# Side-chain substitutions in a minibinder against a CesT family chaperone

The starting design is a 63-residue minibinder, an extended N-terminal segment followed by three helices, set against a protein of the Tir chaperone (CesT) family.

Target sequence: MLKDQFAKVLDEFADLIQEDIYLDDNNSASFMVDDDIIININYLEQSDTIVMFSPVGSLGENGDAGKKAEALLKLNDIGCDVTGRVTLMLDPEVDLILAADRQSALGITSKDELSAWIEVLVKAVRSTREYFAVHFPVEE

Starting binder sequence: SYKIVRMNDMKDKKKRKEALLNMFYLLYGDDPEEADYTEEEQDQIVADLDKLLAYLQNKRGGQ

Structure prediction before any mutation:
């Protein structure tokens, strides 16, 4: 029942942005924002939890992997303003930094709430990319 | 507002390819203007990125 509620919210969001976005057979949806951010949504039925995440950038670029990993821990500090409530994580299998958040489906009851939540993740991705551009610039 | 496009839109394969190539350059730091990938290399990058994105989502999906 909560999944059906979220599916309706997602359908209303899809109408708002005039795109055909819906949960597939794996309870997943994905879409691109402004051609530079991928938003991935998974609905977890066992806990009625919505997981939302986005690739940020590569960890292993230019040999700075260890320092970038340390920076991820610093940016995850609850007092840090760069990512807010969004968590930074590393997928070591593909060497990518991800930004992620999760919440109960009870918390998302309208397209406006979903849109605001997506914006939180988008801002975290951009702030993290800006931080890394400043502190780990590409060597030339 | 934001420009949003469904990732699995099969209607315009050329536009999807361009978006995924731009995503690859953004994630891995290659300069798009200095990239000299052939058409075949670009197609391989898109295919690999598709697999990578599917892997990421499936890993964080429900059991």
């Amino acid at each position: 029942m909560l999944k059906d509620q979220f599916a309706k919210v997602l359908d209303e969001f899809a109408d708002l942005i005039q795109e055909d976005i819906y949960l597939d057979d794996n309870n997943s949806a994905s879409f691109m924002v402004d051609d530079d951010i991928i938003i991935n949504i998974n609905y977890l039925e066992q806990s009625d939890t919505i997981v939302m995440f986005s690739p940020v950038g590569s960890l292993g670029e230019n040999g700075d992997a260890g320092k970038k990993a340390e920076a991820l821990l610093k940016l995850n500090d609850i007092g840090c303003d760069v990512t807010g409530r969004v968590t930074l994580m590393l997928d070591p299998e593909v060497d990518l930094i991800l930004a992620a958040d999760r919440q109960s489906a009870l918390g998302i009851t309208s397209k406006d709430e979903l849109s605001a939540w997506i914006e939180v993740l988008v801002k975290a991705v951009r702030s993290t990319r800006e931080y890394f551009a400043v502190h780990f610039p590409v060597e030339e | 507002s934001y420009k949003i496009v469904r990732m699995n839109d099969m209607k315009d394969k050329k536009k999807r390819k361009e978006a995924l190539l731009n995503m690859f350059y953004l994630l891995y730091g290659d300069d798009p203007e200095e990239a000299d990938y052939t058409e075949e290399e670009q197609d391989q990058i898109v295919a690999d990125l598709d697999k990578l994105l599917a892997y990421l989502q499936n890993k964080r999906g429900g059991q």

The binder's N-terminal residues run along a target strand, with K3, V5 and M7 forming backbone hydrogen bonds to the target's D34, M32 and S30. Helix 2 lies over the target's M32, D36 and I38, while helix 3 reaches across its sheet to F53, D91 and V94.

All structures and effects described here are computed predictions, not measurements. Each step modifies the template, meaning the best design so far, and every substitution is in the binder.

## Step 1: M7K+L26A

The predicted effect of M7K+L26A is favorable for binding. M7 rests against the target's S30, F31, M32 and I38, whereas K7 hydrogen-bonds with its E19 and D20, in an acidic loop that plausibly suits a positive side chain. A26 only grazes the target's D36 and R129, where leucine made fuller contact.

The binder also shifts, gaining hydrogen bonds from S1 to target E119 and from Y2 to target S115. Neither substitution can be credited alone, and both enter the template.

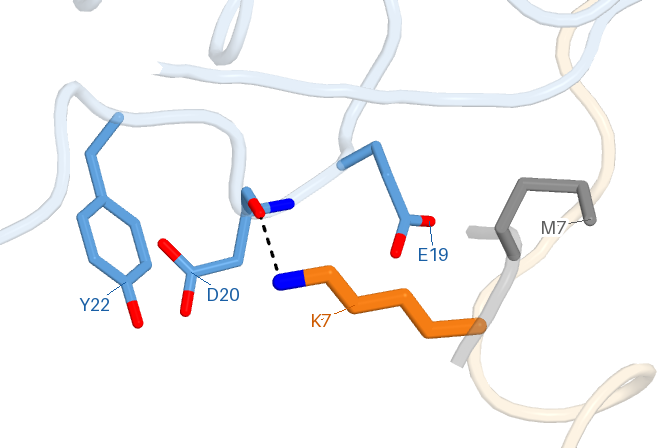
M7K beside target E19, D20 and Y22, with the old binder laid onto the new pose, the old side chain gray, the new one orange and target residues blue. Each close-up shows one of several predicted models, with close polar atoms joined by dashes; the text counts only contacts that most of the models share.

## Step 2: V5K+Y55H

Where V5K+Y55H is made, predicted affinity slips. V5 pairs with the backbone of target M32 and touches V33 and D35, but K5 leaves that strand and merely brushes target E19. The binder moves, and S1 and Y2 lose their new hydrogen bonds. H55 still bonds to target D91 and adds a bond to E93, so position 5 seems the likelier cause. The template stays.

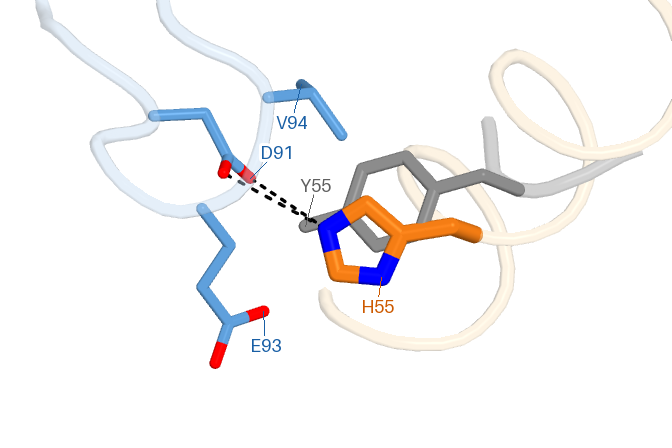
Y55H with target D91, E93 and V94.

## Step 3: R6P+K7M

R6P+K7M, applied to the template, yields a binder predicted to be looser. Proline lies against the target's E19, D20 and I21 but cannot reproduce arginine's salt bridge to E19 or its hydrogen bonds to the I17 and Q18 backbone. M7 returns to target S30, and the shifted pose again costs hydrogen bonds at binder S1 and Y2. The pair, which removes positive charge beside the acidic loop, is dropped.

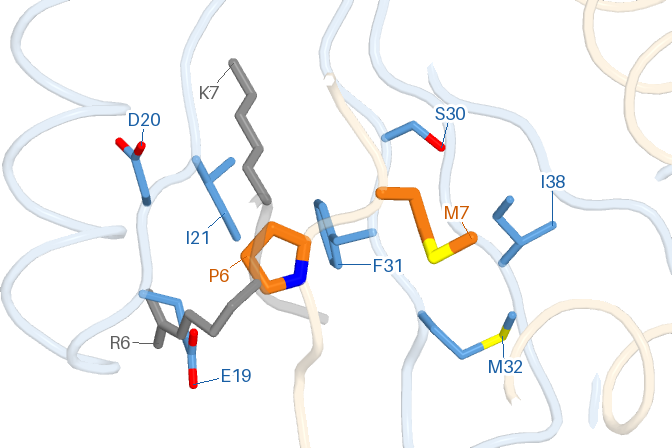
R6P+K7M with target E19 to I21, S30 to M32 and I38, the old binder laid onto the new pose.

## Step 4: A19L

The computed effect of A19L on binding is favorable. Alanine in helix 2 scarcely reaches the target's M32 and D35, while leucine settles against both. The longer nonpolar side chain probably fills space beside the methionine. L19 joins the template.

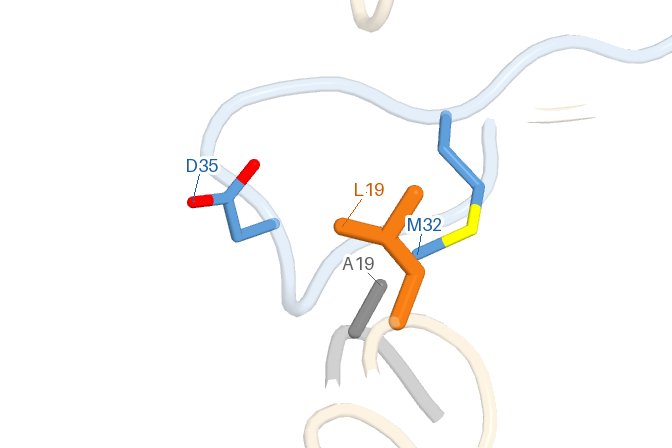
A19L with target M32 and D35.

## Step 5: R6P+Y55H

With R6P+Y55H, modelled affinity falls sharply. P6 touches target E19 without the salt bridge, and H55 keeps the hydrogen bond to target D91 but no longer lies against it. Binder V5 also loses its packing with target M32 and V33. Proline lacks an amide hydrogen and restricts the backbone, which may disturb the neighboring segment, although its share of the loss is not isolated. Neither substitution is kept.

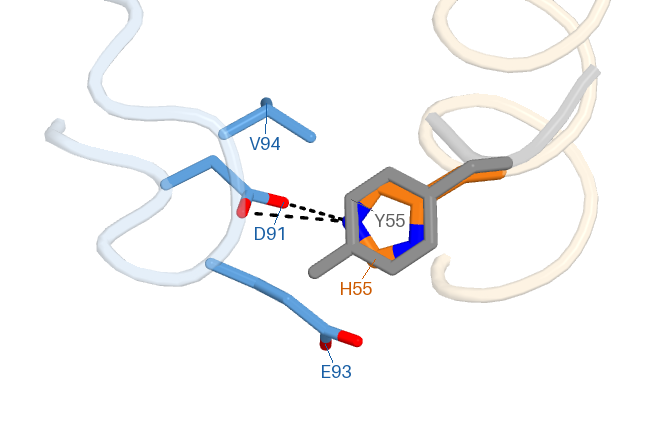
Y55H beside target D91, E93 and V94.

## Step 6: Y2V

Y2V yields a far looser binder in the prediction. Tyrosine nestles among the target's V33, I118, E119 and V122 and hydrogen-bonds to S115. Valine retains part of that contact but reaches neither I118 nor S115. This single substitution suggests that the site rewards a long ring with a polar tip, and Y2 stays.

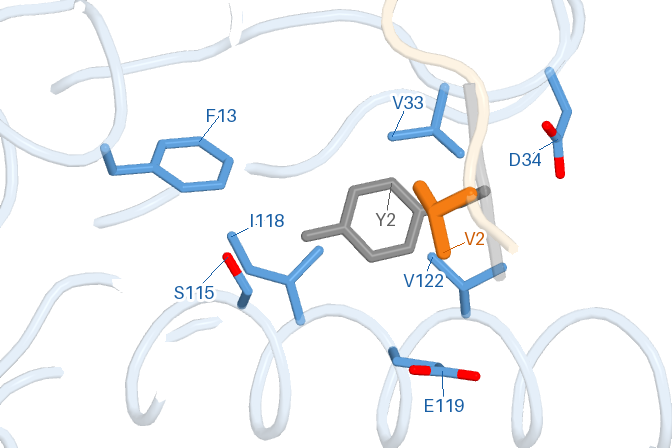
Y2V with target residues including V33, S115, I118, E119 and V122.

## Step 7: L53M

The predicted effect of L53M is about neutral for binding. Either side chain extends from helix 3 to target I38, so this contact appears to accept nonpolar residues of similar size. The template retains L53.

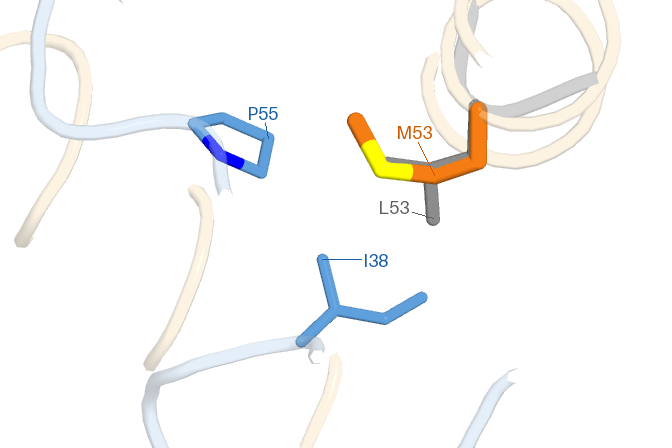
L53M with target I38 and P55.

## Step 8: Y2E+L19Y

Where Y2E+L19Y is made, expected affinity drops steeply. E2 gives up tyrosine's contacts and only skims target D34. A carboxylate is probably ill suited to a partly nonpolar site flanked by the target's D34 and E119. Y19 keeps contact with target D35 but loses M32, so both changes may contribute. The template is unchanged.

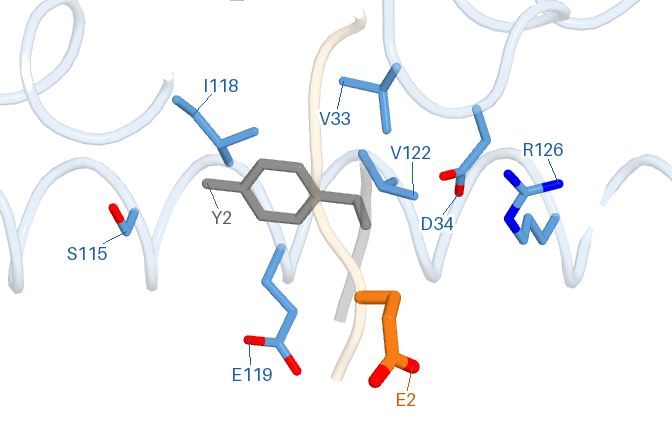
Y2E with target residues including V33, D34, S115, I118 and E119.

## Step 9: L52A

L52A yields a binder predicted to be roughly equivalent to the template. Leucine in helix 3 touches the target's V94 and L96, and alanine keeps only V94. Binder L56 now meets target V94 as well, perhaps compensating. The longer side chain seems dispensable, though the template keeps L52.

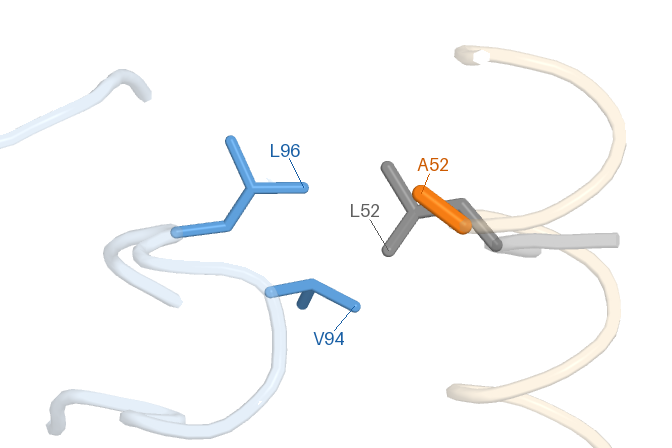
L52A with target V94 and L96.

## Step 10: S1Y

The modelled effect of S1Y is unfavorable for binding. Both residues hydrogen-bond through their backbone to the target's E119 and R126, and the ring adds no contact. The contacts do not explain the loss. S1 remains.

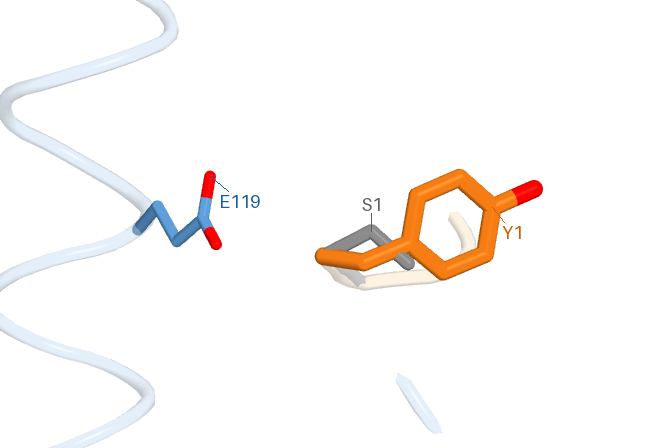
S1Y with target E119.

## Step 11: M23L+D30I

With M23L+D30I, predicted affinity climbs. In helix 2, M23 touches the target's D36 and I38, while L23 touches only I38. Binder position 30 sits in a loop and makes no lasting contact with the target as either aspartate or isoleucine. The contacts offer no clear reason for the gain, and the two substitutions enter the template together.

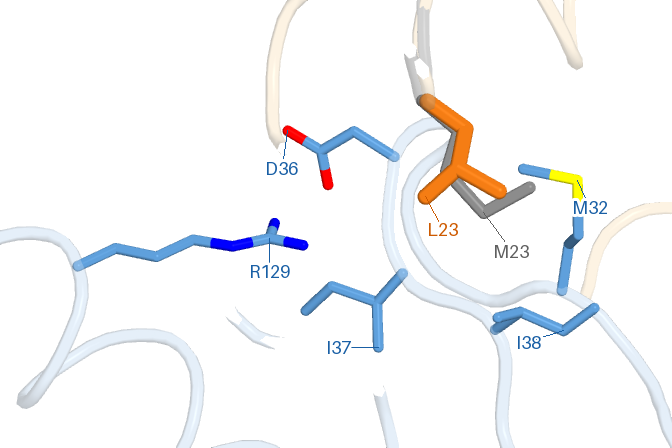
M23L with target M32, D36, I37, I38 and R129.

## Step 12: V5L+L23Y

V5L+L23Y, applied to the template, gives looser predicted binding. L5 preserves valine's backbone pairing and packing with target M32, and Y23 spreads from target I38 onto M32, D36 and I37. Elsewhere, binder S1, M10 and L27 lose contacts with target R126, M32 and V56, respectively. The added bulk may gain local contact at the expense of the wider fit. The pair is set aside.

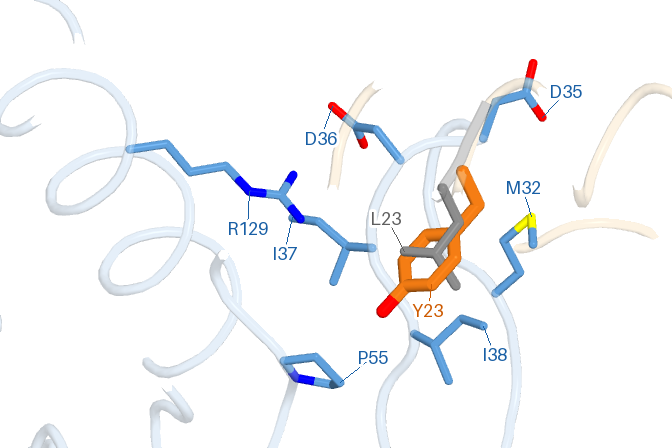
L23Y with target residues including M32, D36, I37 and I38.

## Step 13: R60F

The computed effect of R60F is favorable for binding. Arginine in helix 3 forms a salt bridge with target D91 and leans on F53 and L98. Phenylalanine gives up the bridge and sits against the target's N42, V51 and F53. An aromatic ring plausibly suits this largely nonpolar patch of sheet well enough to outweigh the lost charge pair. F60 is carried forward.

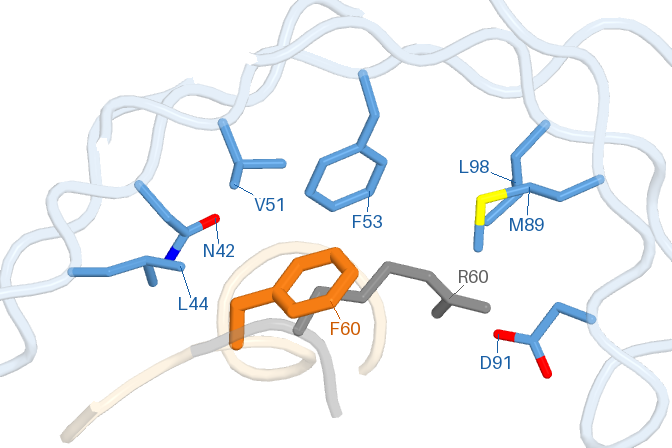
R60F with target residues including N42, V51, F53, D91 and L98.

## Step 14: V5M

Where V5M is made, modelled affinity declines. Methionine keeps valine's backbone bond to target M32 and its contacts with M32, V33 and D35, although binder N22 loses a hydrogen bond to target D35. The local contacts leave the result unexplained, but valine's branched side chain may better support an extended backbone. V5 stays.

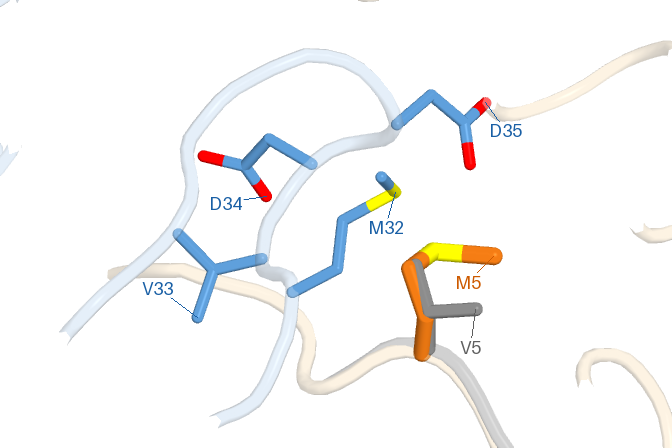
V5M with target M32, V33, D34 and D35.

## Step 15: V5K+R6I

V5K+R6I yields a binder predicted to be much looser. The strand pairing slides, so that K5 bonds to target D34 and binder K7 takes over target M32. I6 leaves arginine's partner, target E19, for the target's nonpolar F13, I17 and F31. Binder S1 and Y2 lose bonds to target E119 and S115, which suggests that the new register pulls the N terminus out of place. Neither substitution is kept.

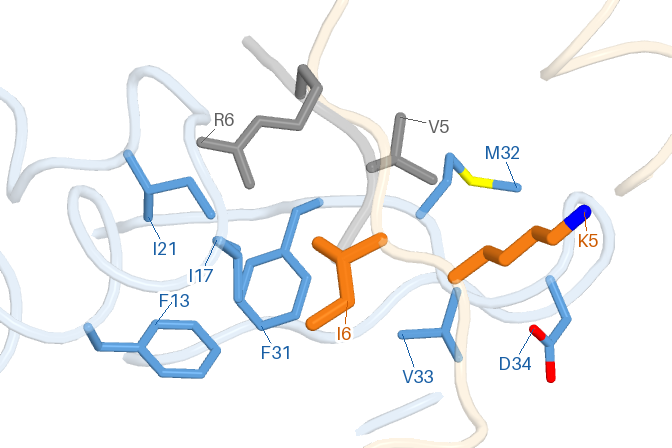
V5K+R6I with target residues including F13, I17, F31, M32 and D34, the old binder laid onto the new pose.

## Step 16: V5L+K7Q

The expected effect of V5L+K7Q on binding is unfavorable. L5 stays paired with target M32 but loses V33. Q7 keeps the backbone bond to target E19 and touches F31, but lacks lysine's charge and its bond to the target's D20 backbone. Binder R6 also releases the backbone of target I17 and Q18. Either substitution could be responsible, and the template stands.

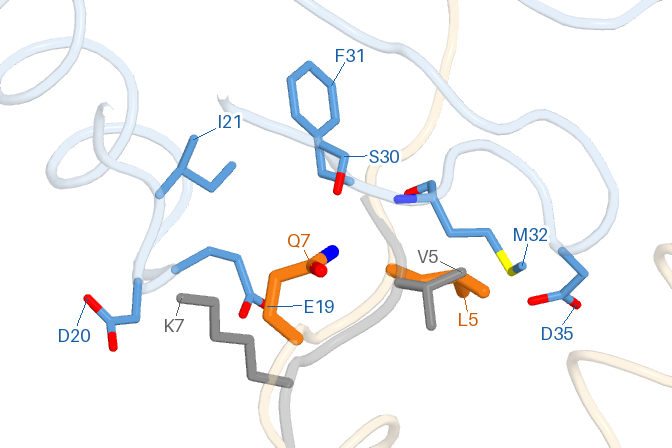
V5L+K7Q with target residues including E19, D20, F31, M32 and D35.

## The final design

The best design is the template from step 13, carrying M7K+A19L+M23L+L26A+D30I+R60F. It is predicted to bind far better than the start, and its interface is modelled with confidence.

Final binder sequence: SYKIVRKNDMKDKKKRKELLLNLFYALYGIDPEEADYTEEEQDQIVADLDKLLAYLQNKFGGQ

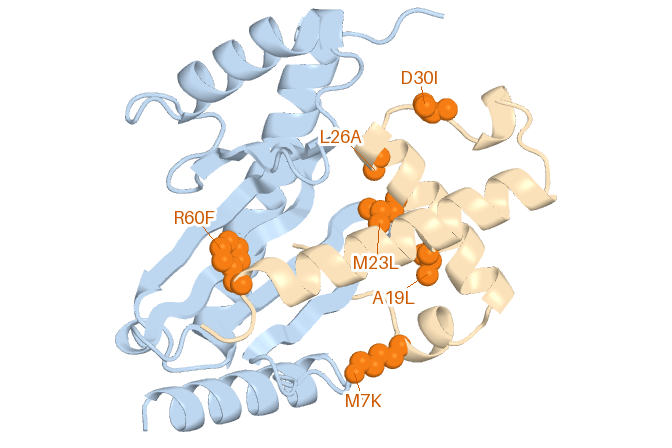
The whole final complex, with the target pale blue, the binder pale orange and side chains that differ from the start as orange spheres.

## What this target wants from a binder

The predictions favor an extended N terminus whose positions 3 and 5 pair with the backbone of target D34 and M32. They prefer tyrosine at binder position 2, reaching target S115 and I118, with serine at 1 and valine at 5. Positive side chains at 6 and 7 appear to suit the target's acidic loop, although those positions change only in paired substitutions.

In the helices, the predictions favor leucine at 19 against target M32 and phenylalanine at 60 against target V51 and F53. Leucine at 23, alanine at 26 and isoleucine at 30 are supported only in combination, as is tyrosine over histidine at 55. Position 52 tolerates alanine, and 53 tolerates methionine.

The changes to avoid, by these predictions, are shortening the binder's Y2 and placing tyrosine at 1 or methionine at 5. Variants with glutamate at 2, lysine or leucine at 5, proline or isoleucine at 6, or tyrosine at 19 or 23 also fare worse, though each carries a second substitution that may share the blame.